# A nanobody against a Streptomyces tetratricopeptide repeat protein

Our starting design was a nanobody of 125 residues, and it sat against a largely helical surface of its target, a tetratricopeptide repeat protein from Streptomyces.

Starting design: EVQLLESGGGLVQPGGSLRLSCAASGRTSSIKNMGWFRQAPGKGREFVATIADVRDITYYGDSVKGRFTISRDNSKNTAYLQMNSLRAEDTAVYYCAAATLYGIRLDRESFYDYWGQGTQVTVSS

Target: MQASPPARRGLAVGALTARAHGVRRADRVLGADHPDTLDSCNNLAVAYKSAGDLVRAVPLYERTLEDCERVLSPGHPATALVRVNLEQARSTQCFGVYWPSARG

The two are predicted to dock like this:
């Protein structure tokens, strides 16, 4: 009987650190509104979600979506996909994966 | 793992049409985007088109917009590229690619986790 191995869903801590460094580098080199910077932010949010850290993932998706809507437009395919990412992260959060006091 | 198998390439005259297929097998439920890149001799890979597994969200490279249509049959785990009004510049090896995430730089090779072997499309008189 497995004891609930959360490591199957998570990324190694080093991979999250590398992605966070990538976001800071893109921001410094290209600027906060550059599409590659936004891509780095989305990828970091994806990594947090994959690691089960919805507390970090959801606000980062929200910020990234807001920026995509402003920079790329609300109708841009990438903006639509970030919106899907956010909706899925919110749905997972509501099912109590990281919400132990959620309705049982 | 995911495996991708392209088919439908061939020789066609300028102005003609071809339809490429990319059948996915393996852990196909993980696929969020399927797309196509192409590589002409002596050039790097160029993004062609991509389609998400939800809401028919599509994105096209500028050089093919209006001439190519990407579609997907989720029940068959297959993506299609309908190529119309073909030109000599469309001559290339076409590669299917699949991503397990939704992302922003849909046109970047690094976004895609799995790749097919390629199928040749040749447009000549």

Every structure and binding effect you will meet here was computed, and none was measured. Residues are numbered sequentially along each chain, without an antibody numbering scheme.

The binder's CDR3 made most of the contacts. Its L101 touched target V46, while Y102 lay along L81, V84 and N85 and formed backbone hydrogen bonds with N42 and N85. Binder I104 nestled among L38, D39, N42, C68, A78 and V82, and L106 rested on P77 and L81. R105 and R108 both formed salt bridges with target D36. From CDR2, V54, I57 and Y59 covered the target's P77, A80, L81 and V84.

Each trial made its swaps on the best design so far, which we will call the parent.

## Trial 1: Y102L

Y102L was expected to weaken binding severely. The binder's tyrosine had stretched across target L81, V84 and N85, and with leucine no reliable pose emerged. Perhaps a shorter, wholly nonpolar side chain suited this partly polar surface poorly, but we had no new contacts to inspect.

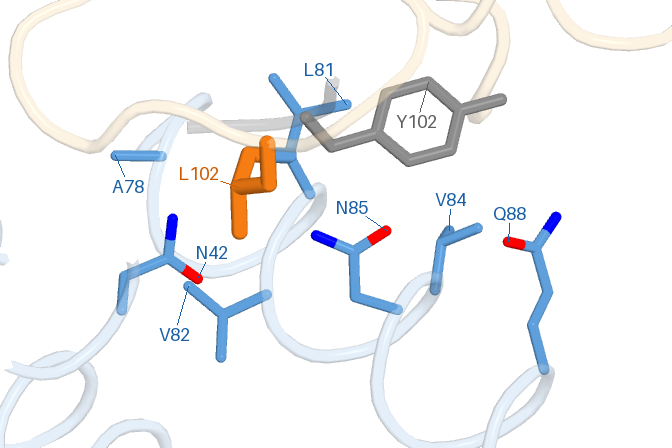
Y102L near target N42, L81, V84 and N85, with the old side chain gray, the new one orange and target residues blue. Throughout, dashed lines are the polar contacts of just the one model drawn; the description keeps to bonds found in a majority of the models.

## Trial 2: R105L

With R105L in place, predicted binding rose. The CDR3 arginine had formed a salt bridge with target D36 and contacted D39. Leucine gave up the charge and lay against P35, D36 and D39. Its fit against the proline ring plausibly outweighed the salt bridge, since surrounding water can weaken such pairings. This design became the parent.

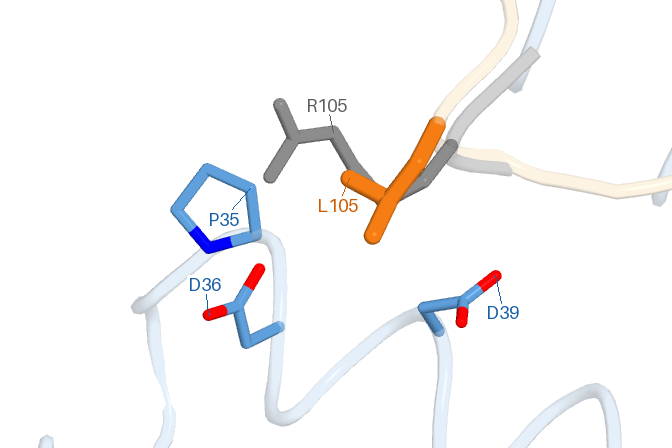
R105L beside target P35, D36 and D39.

## Trial 3: Y102F

With Y102F in place, the binder underperformed the parent in the prediction. Only a hydroxyl was removed, yet phenylalanine left the tyrosine's site and its backbone hydrogen bonds, and settled against target V46. Binder I104 gained a backbone hydrogen bond to D39 but lost C68. An aromatic ring alone was apparently not enough to hold position 102 in place.

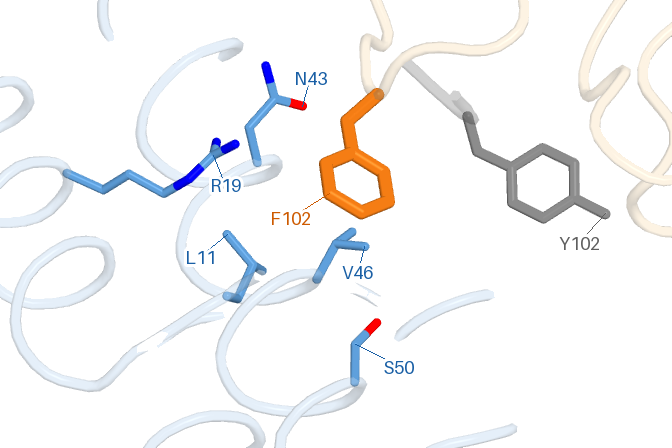
Y102F near target N43, V46 and S50, with the old binder laid onto the new pose.

## Trial 4: Y59F and T100I

Should the binder carry Y59F and T100I, the prediction said, its affinity would fall. In CDR2, phenylalanine rested on target P77 just as tyrosine had. In CDR3, threonine had made no lasting contact, and isoleucine only grazed target A7. Both swaps removed a hydroxyl, but these contacts did not explain the decline, and we could not assign it to either swap.

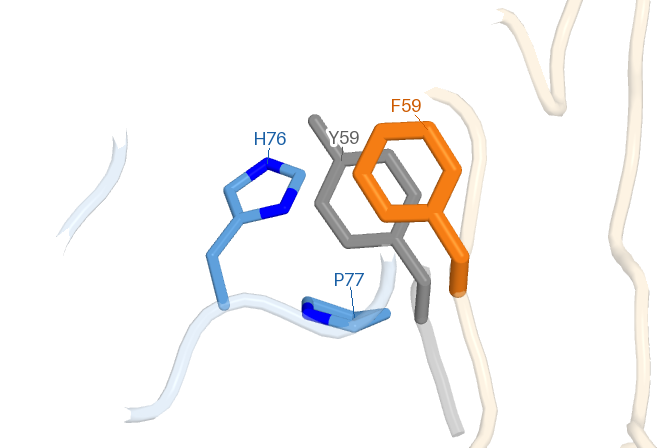
Y59F beside target H76 and P77.

## Trial 5: Y102I

The binder bearing Y102I was predicted to stick less well than the parent. The pose shifted, and isoleucine met target N43 and V46 in place of the tyrosine's partners. Binder I104 again gained a backbone hydrogen bond to D39 and lost C68. Once more, a purely nonpolar side chain seemed unable to anchor the loop near N85.

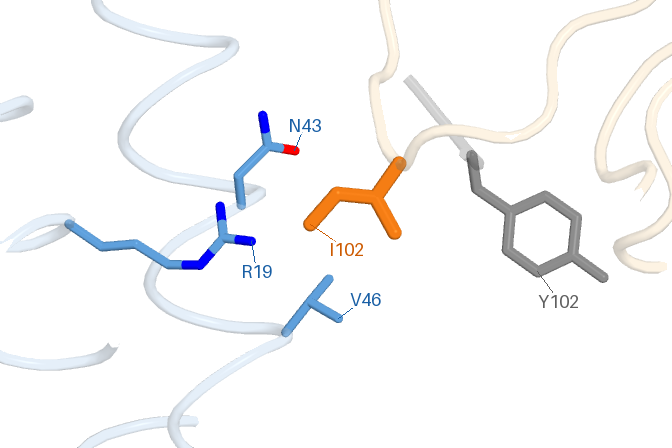
Y102I near target R19, N43 and V46, with the old binder laid onto the new pose.

## Trial 6: K32A

K32A left the nanobody a much weaker predicted binder. Notice that neither lysine nor alanine at this CDR1 position held a steady contact with the target. Elsewhere, binder Y102 lost its backbone hydrogen bond to N85, while I104 gained one to D39. The lysine may have supported CDR3 indirectly, though the contacts hardly accounted for so large a drop.

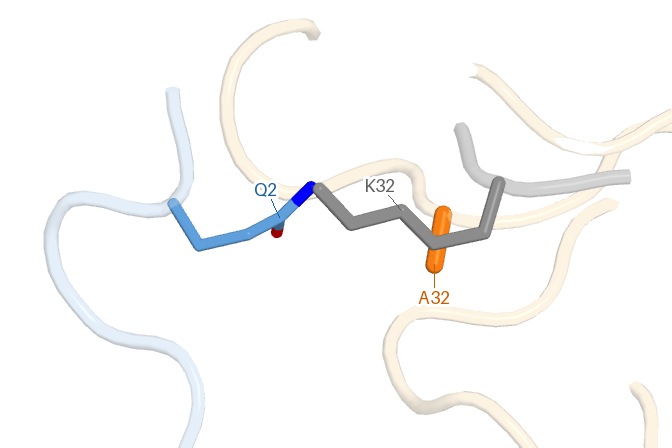
K32A with target Q2.

## Trial 7: R27W and T58F

R27W and T58F together were expected to leave binding about as it was. Position 27 in CDR1 stayed free of lasting target contact, and position 58 in CDR2 only brushed target P77, before and after. The added rings apparently found little to engage, and the parent stayed.

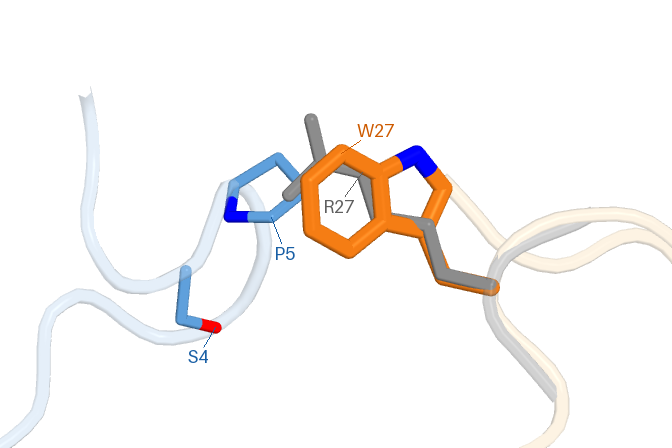
R27W near target S4 and P5, with the old binder laid onto the new pose.

## Trial 8: L105H

With L105H in place, computed binding fell sharply. Histidine kept the leucine's contacts with target P35 and D39 and even formed a hydrogen bond with D36. Next door, however, binder I104 lost L38 and C68. The rigid polar ring may have unseated its neighbor, at a cost the new bond could not repay.

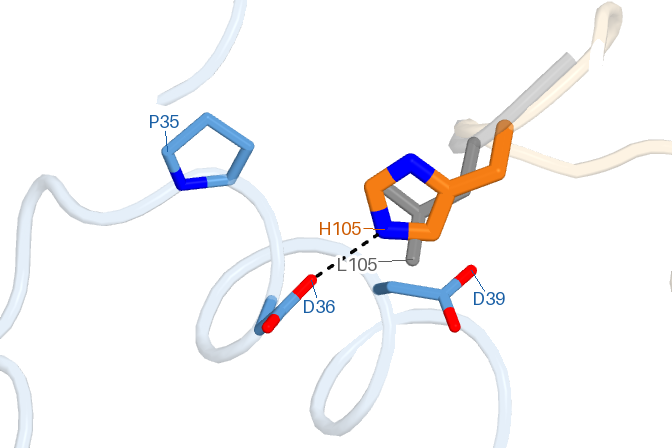
L105H beside target P35, D36 and D39.

## Trial 9: I104Y

With I104Y in place, the modelled binder fell far behind the parent. Isoleucine had occupied the hollow lined by target L38, D39, N42, C68, A78 and V82, whereas tyrosine yielded no trustworthy pose. The likeliest reading was that the hollow lacked room for the ring.

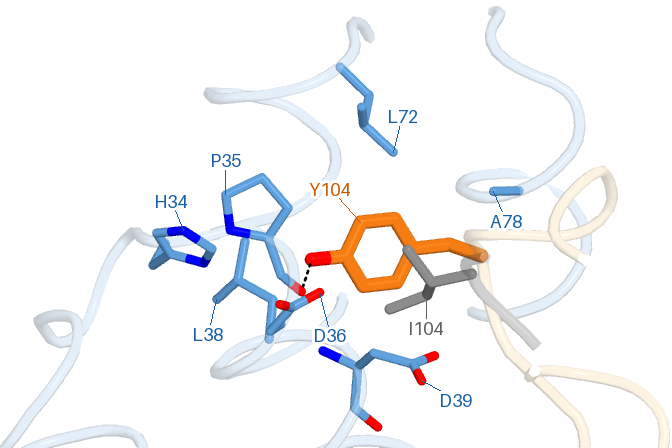
I104Y near target L38, D39, L72 and A78.

## Trial 10: L101R

Were the binder to carry L101R, its predicted affinity would drop. This CDR3 leucine had only skimmed target N43 and V46, but arginine kept no steady contact at all, and the binder's R55 in CDR2 lost its contact with V84. A charged side chain may have been a poor partner for that small, uncharged patch.

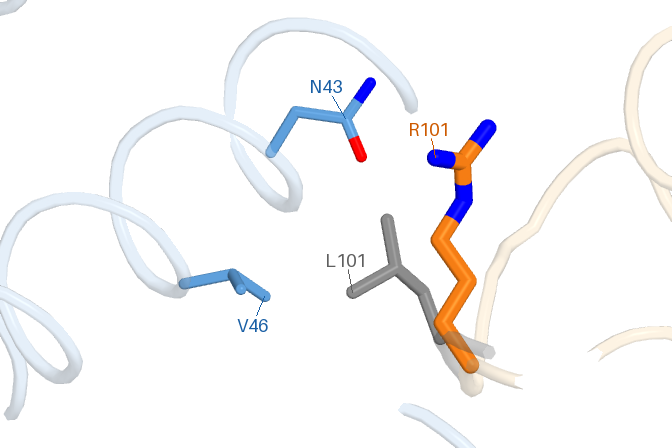
L101R near target N43 and V46.

## Trial 11: I104V and L106F

The binder bearing I104V and L106F was predicted to hold the target better than the parent. The smaller valine kept target L38, D39 and A78 but let go of N42, C68 and V82. Phenylalanine kept the leucine's P77 and L81 and added A78. Binder V104 and L105 both gained backbone hydrogen bonds to D39.

Less bulk in the hollow and more beside it may have let the loop settle, although neither swap was tried alone. Both were carried into the new parent.

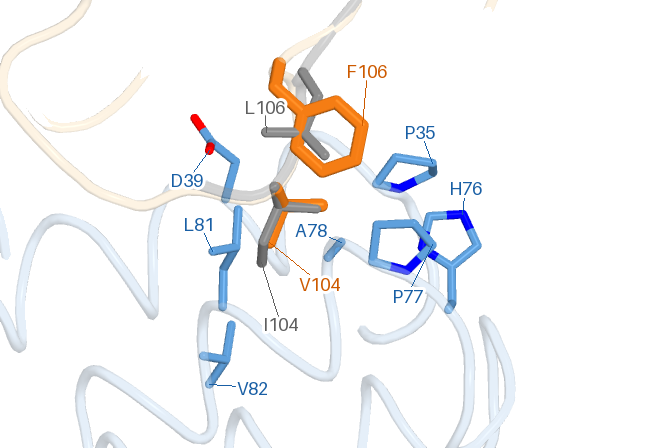
I104V and L106F near target D39, P77, A78 and L81.

## Trial 12: N33L

N33L left the nanobody a stronger predicted binder. The CDR1 asparagine had made only glancing contact with target L81, and leucine settled firmly against it. Trading a polar amide for hydrocarbon probably helped bury that greasy side chain. This design took over as the parent.

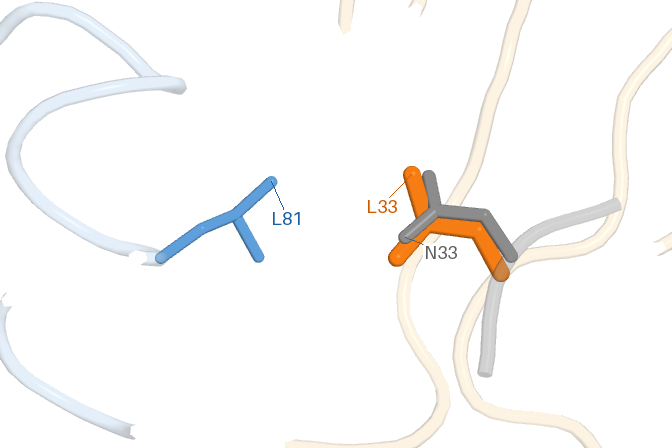
N33L beside target L81.

## Trial 13: G103I

G103I was expected to weaken binding greatly. This CDR3 glycine had passed lightly over target D39, N42, A78 and L81, and isoleucine likewise only brushed D39, N42, N43 and L81. Binder L101 gained V46, while V104 gained N42 but lost L38. The added side chain seemed to jostle the loop without finding a good seat itself.

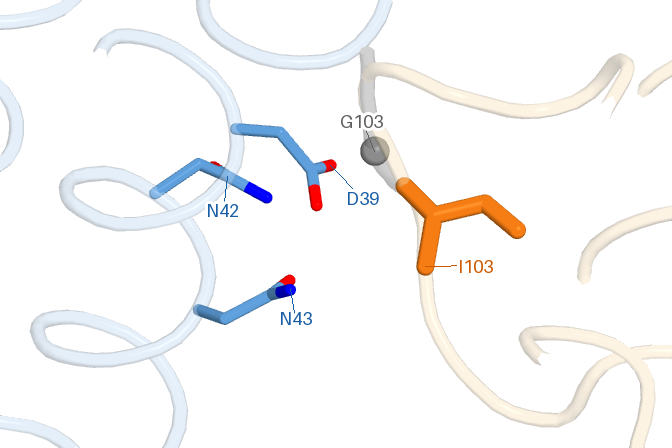
G103I near target D39, N42 and N43.

## Trial 14: Y102R and R108K

With Y102R and R108K in place, predicted binding stayed about level. Arginine at 102 preserved the backbone hydrogen bonds and the contacts with target L81 and V84, and added hydrogen bonds to N85 and Q88. Like tyrosine, it offered a long body with a polar tip, which may be what this site needed.

Lysine at 108, meanwhile, lost the salt bridge to D36, and binder L101 gained V46. Gains and losses may have cancelled, but we could not separate them. Neither swap was kept.

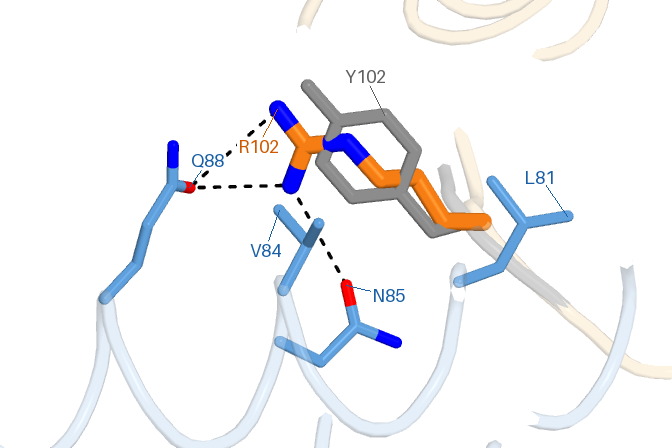
Y102R beside target L81, V84, N85 and Q88.

## Trial 15: G103P

With G103P in place, the binder was predicted to do far worse than the parent. Glycine had lain close to target D39 and N42, and proline gave no dependable pose. Proline both adds bulk and restricts the backbone, and either could have disrupted this stretch of CDR3.

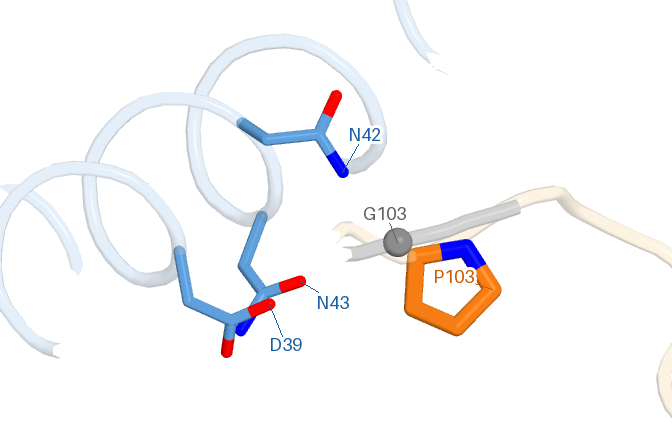
G103P near target D39, N42 and N43.

## Trial 16: G103S

Given G103S, the binder's computed affinity fell steeply. Serine formed a hydrogen bond with target D39, which glycine had only brushed, but binder L105 lost its backbone bond to the same residue. Since even this small side chain was costly, position 103 probably needed glycine's minimal size or its backbone freedom.

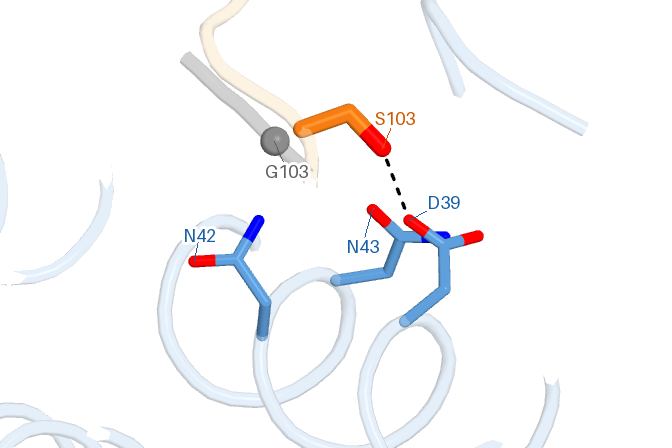
G103S near target D39, N42 and N43.

## The best design and what the target wants

The best design came from trial 12 and carried N33L, I104V, R105L and L106F. It was predicted to bind far better than the starting design, with a confidently modelled interface.

Final design: EVQLLESGGGLVQPGGSLRLSCAASGRTSSIKLMGWFRQAPGKGREFVATIADVRDITYYGDSVKGRFTISRDNSKNTAYLQMNSLRAEDTAVYYCAAATLYGVLFDRESFYDYWGQGTQVTVSS

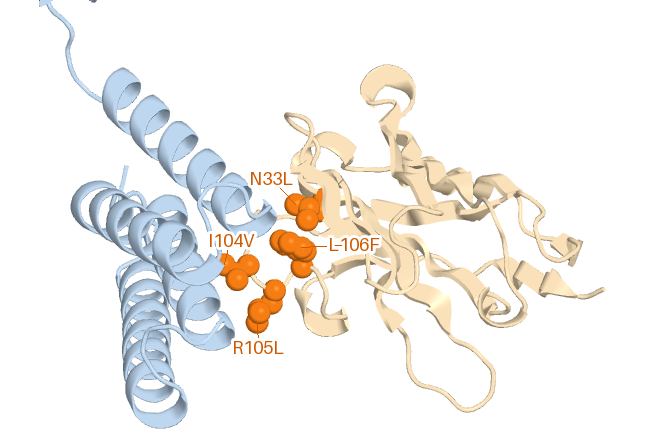
The final complex, with the target pale blue, the binder pale orange and the side chains changed from the start as orange spheres.

So what should we take home? The predictions favored nonpolar cover for the target's P77, A78, A80, L81 and V84, supplied by binder L33, V54, I57, Y59 and F106. At the edges, binder R55 and R108 formed salt bridges with target E87 and D36, though neither was tested alone.

CDR3 carried the core. At binder position 102, the predictions favored a long side chain with a polar tip: tyrosine, or possibly arginine. They favored glycine at 103, a compact branched side chain at 104, and leucine at 105 against target P35, with the backbone of 104 and 105 bonded to D39.

They argued against purely nonpolar residues at 102, added bulk at 103, a large ring at 104, histidine at 105 and arginine at 101. They also favored keeping binder K32, despite its lack of steady target contact. Above all, they favored a well-seated CDR3 over an extra side-chain hydrogen bond that disturbed its neighbors.